# Nanobody variants against a DUF1801 domain-containing protein

The surface covered by this nanobody combined a patch of β-strands rich in aromatic side chains, the loops around it and one side of a helix. It belonged to a DUF1801 domain-containing protein from the Terrabacteria group.

Target sequence: MTDQTGKQAVDAYIAAAPKEAQPLLRQLRKTIKAAAPEAEERMSYGMPHYAYKGRLVYFAVFKNHIGFYPAGYANKYPEVRRYLAGAGTLRFPLGEPLPVALIEKLVKTRVGENEAKAGSKDRSVRRSSIGRSGL

Starting nanobody: DVQLVESGGGLVQAGGSLRLSCAASGFTSDDYIDYWGRQAPGKGREWVSGILSETGMKYYADSVKGRFTISRDNAKNTLYLQMNNLKPEDTALYYCARLDLDRGMYMYWGQGTQVTVSS

Predicted complex (target, then binder):
């Protein structure tokens, strides 16, 4: 059980999905892993989840689409708008090719944000120790 | 007003069966995952089973596989848990939950229904 772990759980998730969705789910998985090669693959909330210096992305399969989380970046990547649903979901229809290039951009943007938060924390701590201690 | 209301709990002898229900009302989201969880006295919460909206893809904890069956009646917006061959270690407060994927993965919780399995 021990550490086969996230990979085996995601393998099983995809194998249990509707047959028509399975190729798209494999492509999505490959796209995420290529865009975030250092991310850890997990199962969270019953969904495939990727972590790298924090939460990165999740996906889930539904009857007619794949949900991708978190949603956002419509101002940075206007093509996101055609996939937005509700307040926080991107939906990729099963009857269409995945927008692989867009997904790569989204995952890489998440990677950069997580890295910046980690670096900002480090710089903030150092500044607090040195610059603000005149009290 | 969103609401999750469990029912069907009770006292049952080991080897017996119970069927739990969870009525959902006031929800407008199409993408969600429904769950049954439980909390035994003096223990932490554990997820027992889950089911995706629409596809009906199902998940089970190893401790209940083959004995418990999750199902959903979409017309009634009602989640079920059929529990067979119940054991004393299944004694717990059972609750349903809904992860609303259309609302940024927001979790809604029911209040729970007690299941007590006597030896």

All structures and outcomes here were computed, and none was measured in an experiment. Numbering runs sequentially along each chain and follows no antibody scheme. Each change was made in the binder, on the running best, which at first was the starting design.

## 1. S53K

S53, in CDR2, only grazed target F62. The predicted result for S53K was a loss in binding relative to the running best. The mutant could not be placed reliably on the target, perhaps because a long, charged lysine had too little room there.

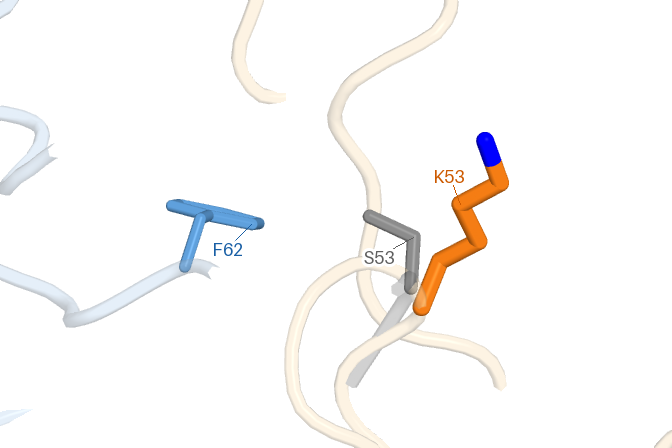
S53K overlaid on the earlier pose, with the old side chain gray, the new one orange and target F62 blue. The close-ups each come from a single predicted structure, whose polar contacts are dashed; a bond that most other predictions lack is treated as absent in the text.

## 2. I33F

I33, in CDR1, rested against target M47. My read on I33F was a probable loss in predicted affinity. No dependable binding pose emerged, suggesting that extra hydrophobic bulk did not suit this spot.

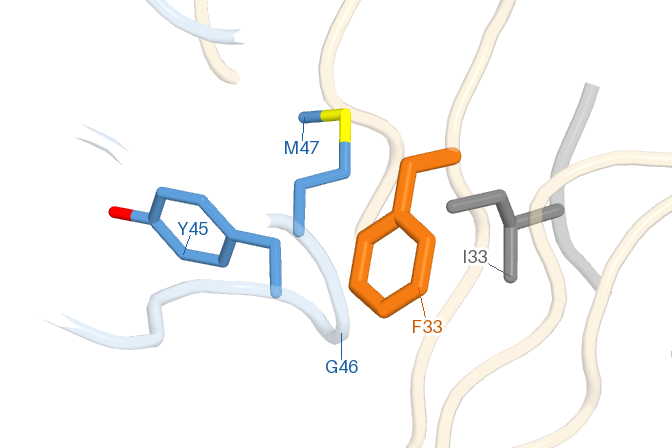
I33F with target Y45, G46 and M47.

## 3. D102W

D102, in CDR3, formed a salt bridge with target R91, a hydrogen bond to T89 and a backbone-to-backbone bond with A87. D102W had a roughly neutral influence on modelled binding and was not kept. Tryptophan lay against target A85, G86 and R91, while its backbone bonded to A87 and G88. These contacts may have offset the lost polar ones.

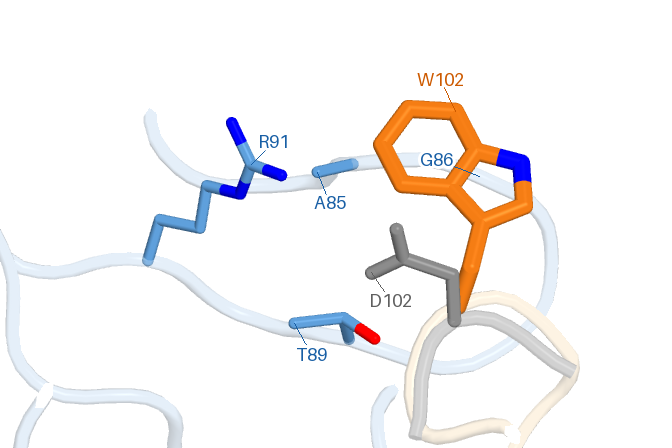
D102W with target A85, G86, T89 and R91.

## 4. L101Y

L101, in CDR3, nestled among target M47, F62 and Y69, its backbone hydrogen-bonded to T89. The L101Y form was predicted to perform worse than the running best. Its placement was uncertain. Tyrosine was probably too long or too polar for a hydrophobic recess that accommodated leucine.

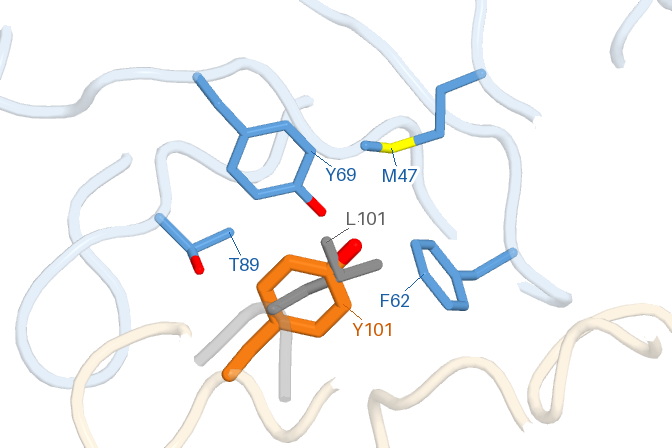
L101Y overlaid on the earlier pose, with target M47, F62, Y69 and T89.

## 5. M57F

M57, in CDR2, touched target Y13 and A16 on the helix, along with A17 and V61. M57F was modelled as about as effective a binder as the running best, and methionine stayed. Phenylalanine retained only the contacts with target Y13 and A16, so hydrophobic cover of the helix appeared sufficient.

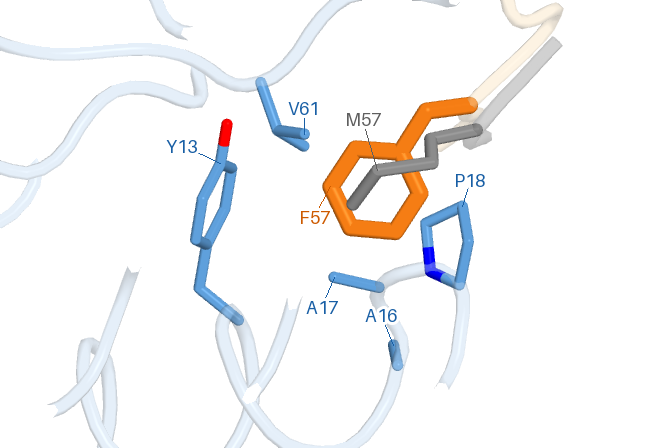
M57F with target Y13, A16, A17, P18 and V61.

## 6. L99H

L99, in CDR3, leaned on target Y45. The prediction for L99H against the running best was logged as worse. The mutant had no convincing pose. A polar imidazole may have been a poor substitute for leucine against the aromatic ring.

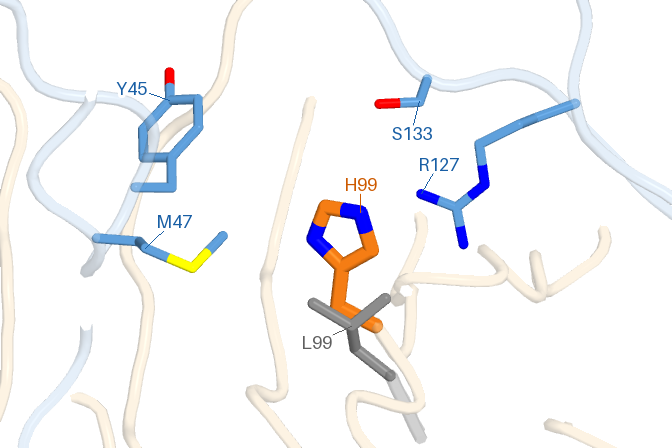
L99H with target Y45, M47, R127 and S133.

## 7. D102T

Binder D102 still held its bonds to target A87, T89 and R91. For D102T, the computed result was approximate parity with the running best, so aspartate remained. Threonine touched target T89 and made a backbone bond with G88, while binder L101 lost its bond to T89. As with tryptophan, the salt bridge seemed dispensable when the backbone still paired with the target loop.

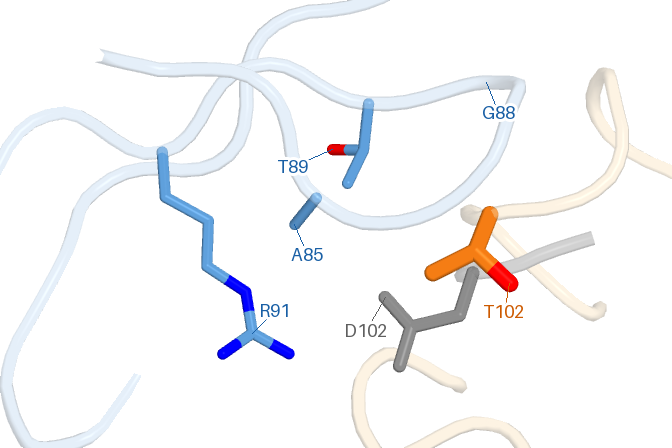
D102T with target A85, G88, T89 and R91.

## 8. I33L

This change moved the branch point of binder I33, which contacted target M47. I read the prediction for I33L as a likely drop in affinity. No trustworthy complex was obtained. Since leucine matches isoleucine in size and hydrophobicity, side-chain shape probably mattered here.

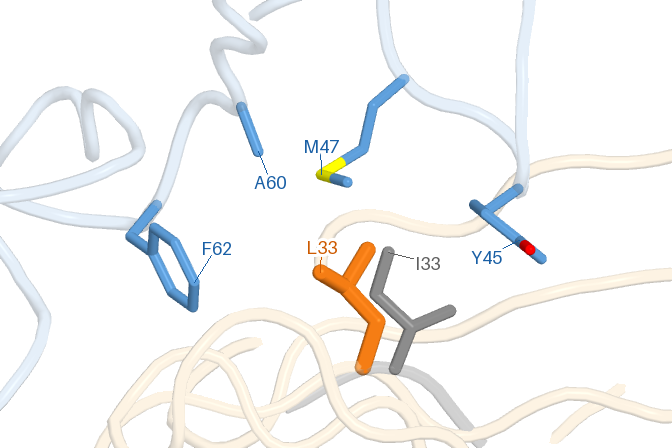
I33L with target Y45, M47, A60 and F62.

## 9. I33W

Tryptophan, the largest side chain, next replaced binder I33 beside target M47. I33W was predicted to disfavor binding. The pose was unresolved, and the broad indole plausibly could not fit a site sensitive to shape.

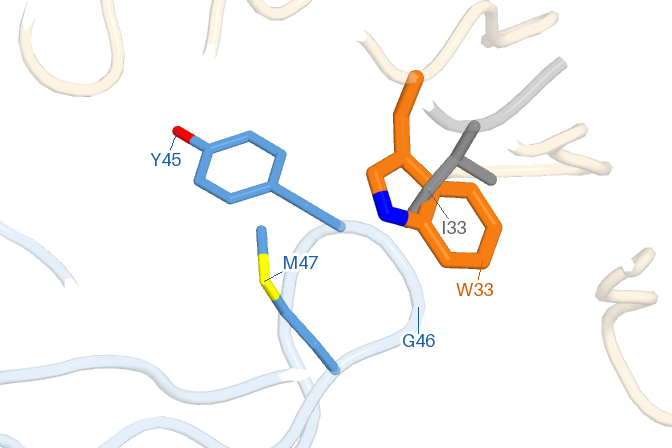
I33W with target Y45, G46 and M47.

## 10. Y59D

Y59, in CDR2, lay against target Y13 and hydrogen-bonded to the backbone of G46. In the model, Y59D performed worse than the running best. It yielded no reliable arrangement. Aspartate lacks the ring and reach of tyrosine and probably could supply neither contact.

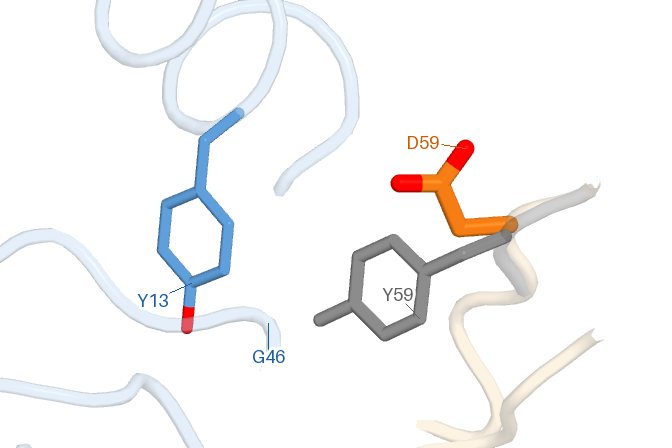
Y59D overlaid on the earlier pose, with target Y13 and G46.

## 11. M57R

Binder M57 covered the patch formed by target Y13, A16, A17 and V61. M57R was predicted to be a weaker binder than the running best. Its position on the target was left in doubt. Given that phenylalanine had been tolerated, the likely problem was placing a charge on a nonpolar surface.

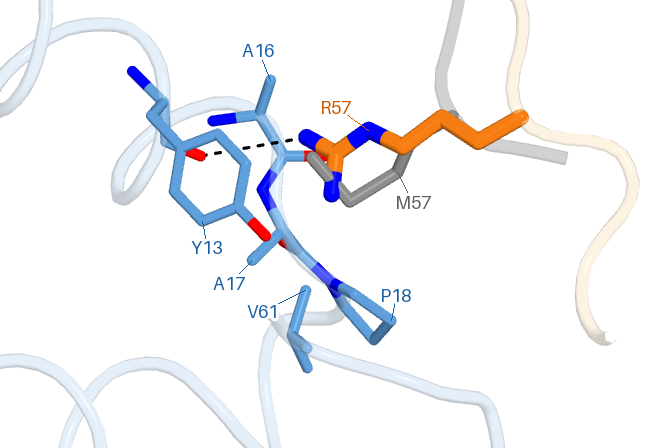
M57R with target Y13, A16, A17, P18 and V61.

## 12. E54D

E54, in CDR2, touched target K63 and hydrogen-bonded to its backbone. The prediction for E54D was logged as far better, and this mutant became the running best. Aspartate kept both interactions and also contacted target F62, although binder D102 lost its hydrogen bond to target T89. With one methylene fewer, the side chain may have made the same backbone bond with less flexibility and a closer fit.

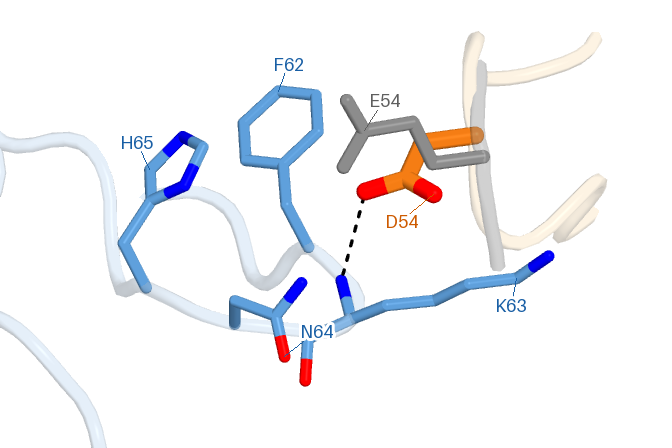
E54D with target F62, K63, N64 and H65.

## 13. M105R

In the design carrying E54D, M105 of CDR3 sat against target Y58 and Y69. Computed binding for M105R showed a loss relative to the running best. Arginine touched and hydrogen-bonded to target Y58, but left Y69 and came close to R55. Binder Y59 also lost contact with target G46. Repulsion between the two arginines, together with reduced packing, probably outweighed the new bond.

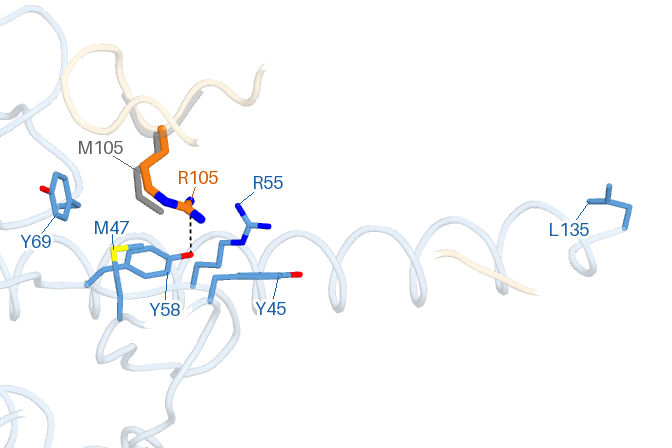
M105R with target residues including R55, Y58 and Y69.

## 14. I33H

Binder I33 still rested on target M47. My read on I33H was a probable gain in predicted affinity, and it was carried forward with E54D. Histidine kept that contact, and the other differences appeared in CDR2. Binder S53 gained packing against target F62 and a hydrogen bond to the V61 backbone. Binder L52 traded target F62 for G46, which binder Y59 no longer touched.

A compact, flat, polar ring may have suited this site in a way that leucine, phenylalanine and tryptophan did not, although those three were tried without E54D.

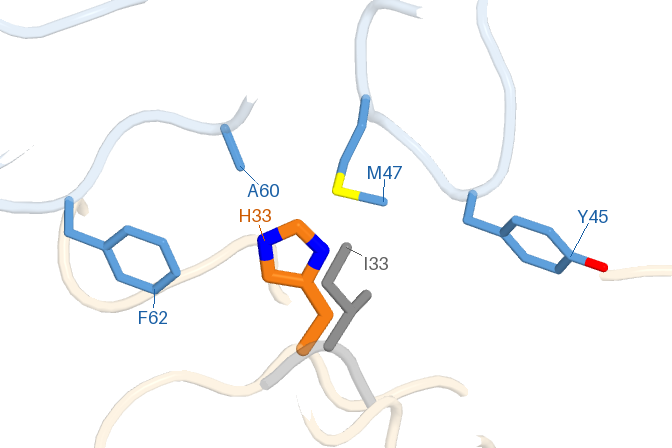
I33H with target Y45, M47, A60 and F62.

## 15. S53G

Binder S53 now contacted target F62 and bonded to the backbone of V61. S53G favored binding in the model and joined I33H and E54D in the running best. Glycine gave up that bond and only brushed target F62. Binder L101 gained a backbone bond to target T89, while binder D102 lost one with target G88.

The contacts did not readily explain the gain. Glycine may have eased a cramped turn, which would also fit the loss with lysine.

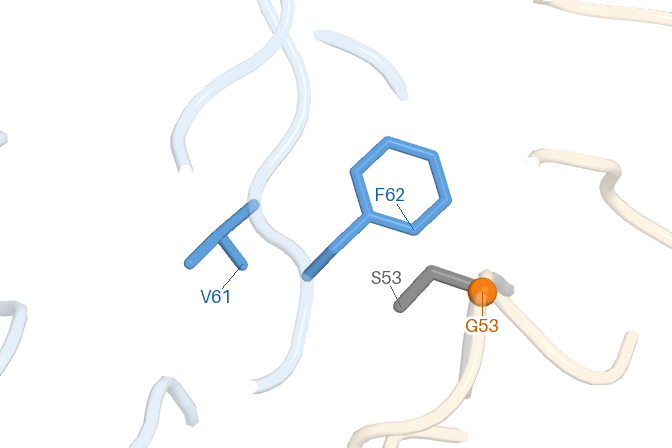
S53G with target V61 and F62.

## 16. Y35D

Y35, in CDR1, pressed against target Y45 and hydrogen-bonded to its backbone. The Y35D form was predicted to perform far worse than the running best. Aspartate made no lasting contact and the pose shifted, with binder framework residue W47 leaving target Y45 and binder L52 meeting target Y13. The binder's tyrosine therefore seemed to help set the orientation of the whole nanobody.

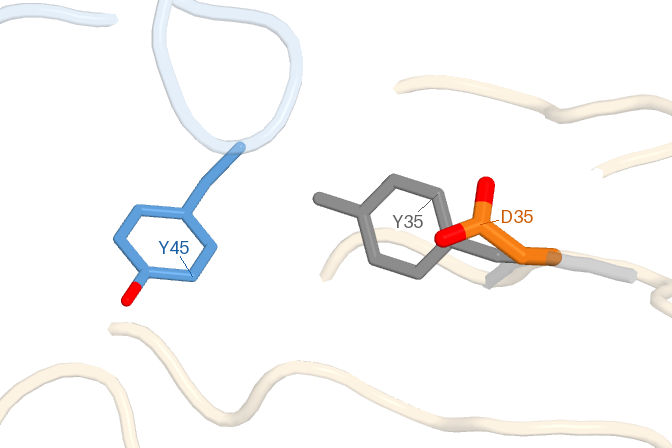
Y35D with target Y45.

## 17. D54E

Binder D54 touched target F62 and K63 and bonded to the K63 backbone. D54E, which restored the starting residue, was modelled as a far weaker binder than the running best. Glutamate kept only the packing against target K63. Binder H33 gained contact with target F62 but lost a hydrogen bond to the Y45 backbone, and binder M57 lost target A17 and V61. The extra length apparently disturbed the fit well beyond this position.

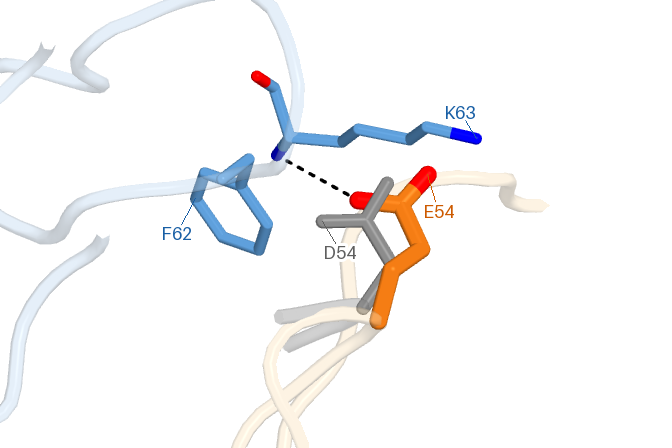
D54E with target F62 and K63.

## The overall best design

The best design was mutant 15, carrying I33H, S53G and E54D. It ranked far above the start, and its interface was predicted with confidence.

Final sequence: DVQLVESGGGLVQAGGSLRLSCAASGFTSDDYHDYWGRQAPGKGREWVSGILGDTGMKYYADSVKGRFTISRDNAKNTLYLQMNNLKPEDTALYYCARLDLDRGMYMYWGQGTQVTVSS

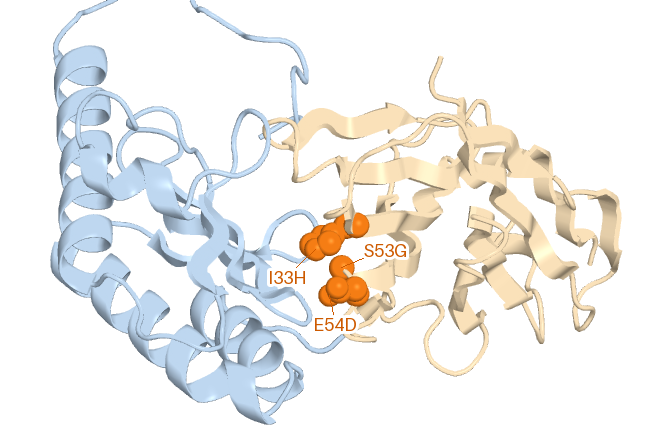
The whole final complex, with the target pale blue, the binder pale orange and the side chains that differ from the start as orange spheres.

## What this target wants from a binder

Beside target F62 and K63, the predictions favored a compact CDR2. Aspartate at binder position 54 far outranked glutamate in two backgrounds, and glycine was preferred at 53. Around target Y45 and M47, they favored tyrosine at binder position 35 and histidine at 33, both of which combined packing with a bond to the target backbone in the best design.

Nonpolar side chains carried much of the remaining modelled interface: L99 against target Y45, L101 and M105 on the patch around target M47 and Y69, and methionine or phenylalanine at 57 against the helix. Tyrosine was preferred to aspartate at binder position 59, although it touched only target M1 in the best design. Binder position 102 accepted very different side chains while keeping a backbone pairing. Binder D31 contacted target F62, H65 and R91, but its importance went untested.

The predictions disfavored charged replacements at binder positions 35, 53, 57, 59 and 105, the last of which put a positive charge near target R55. They also argued against histidine at 99, tyrosine at 101, and leucine, phenylalanine or tryptophan at 33.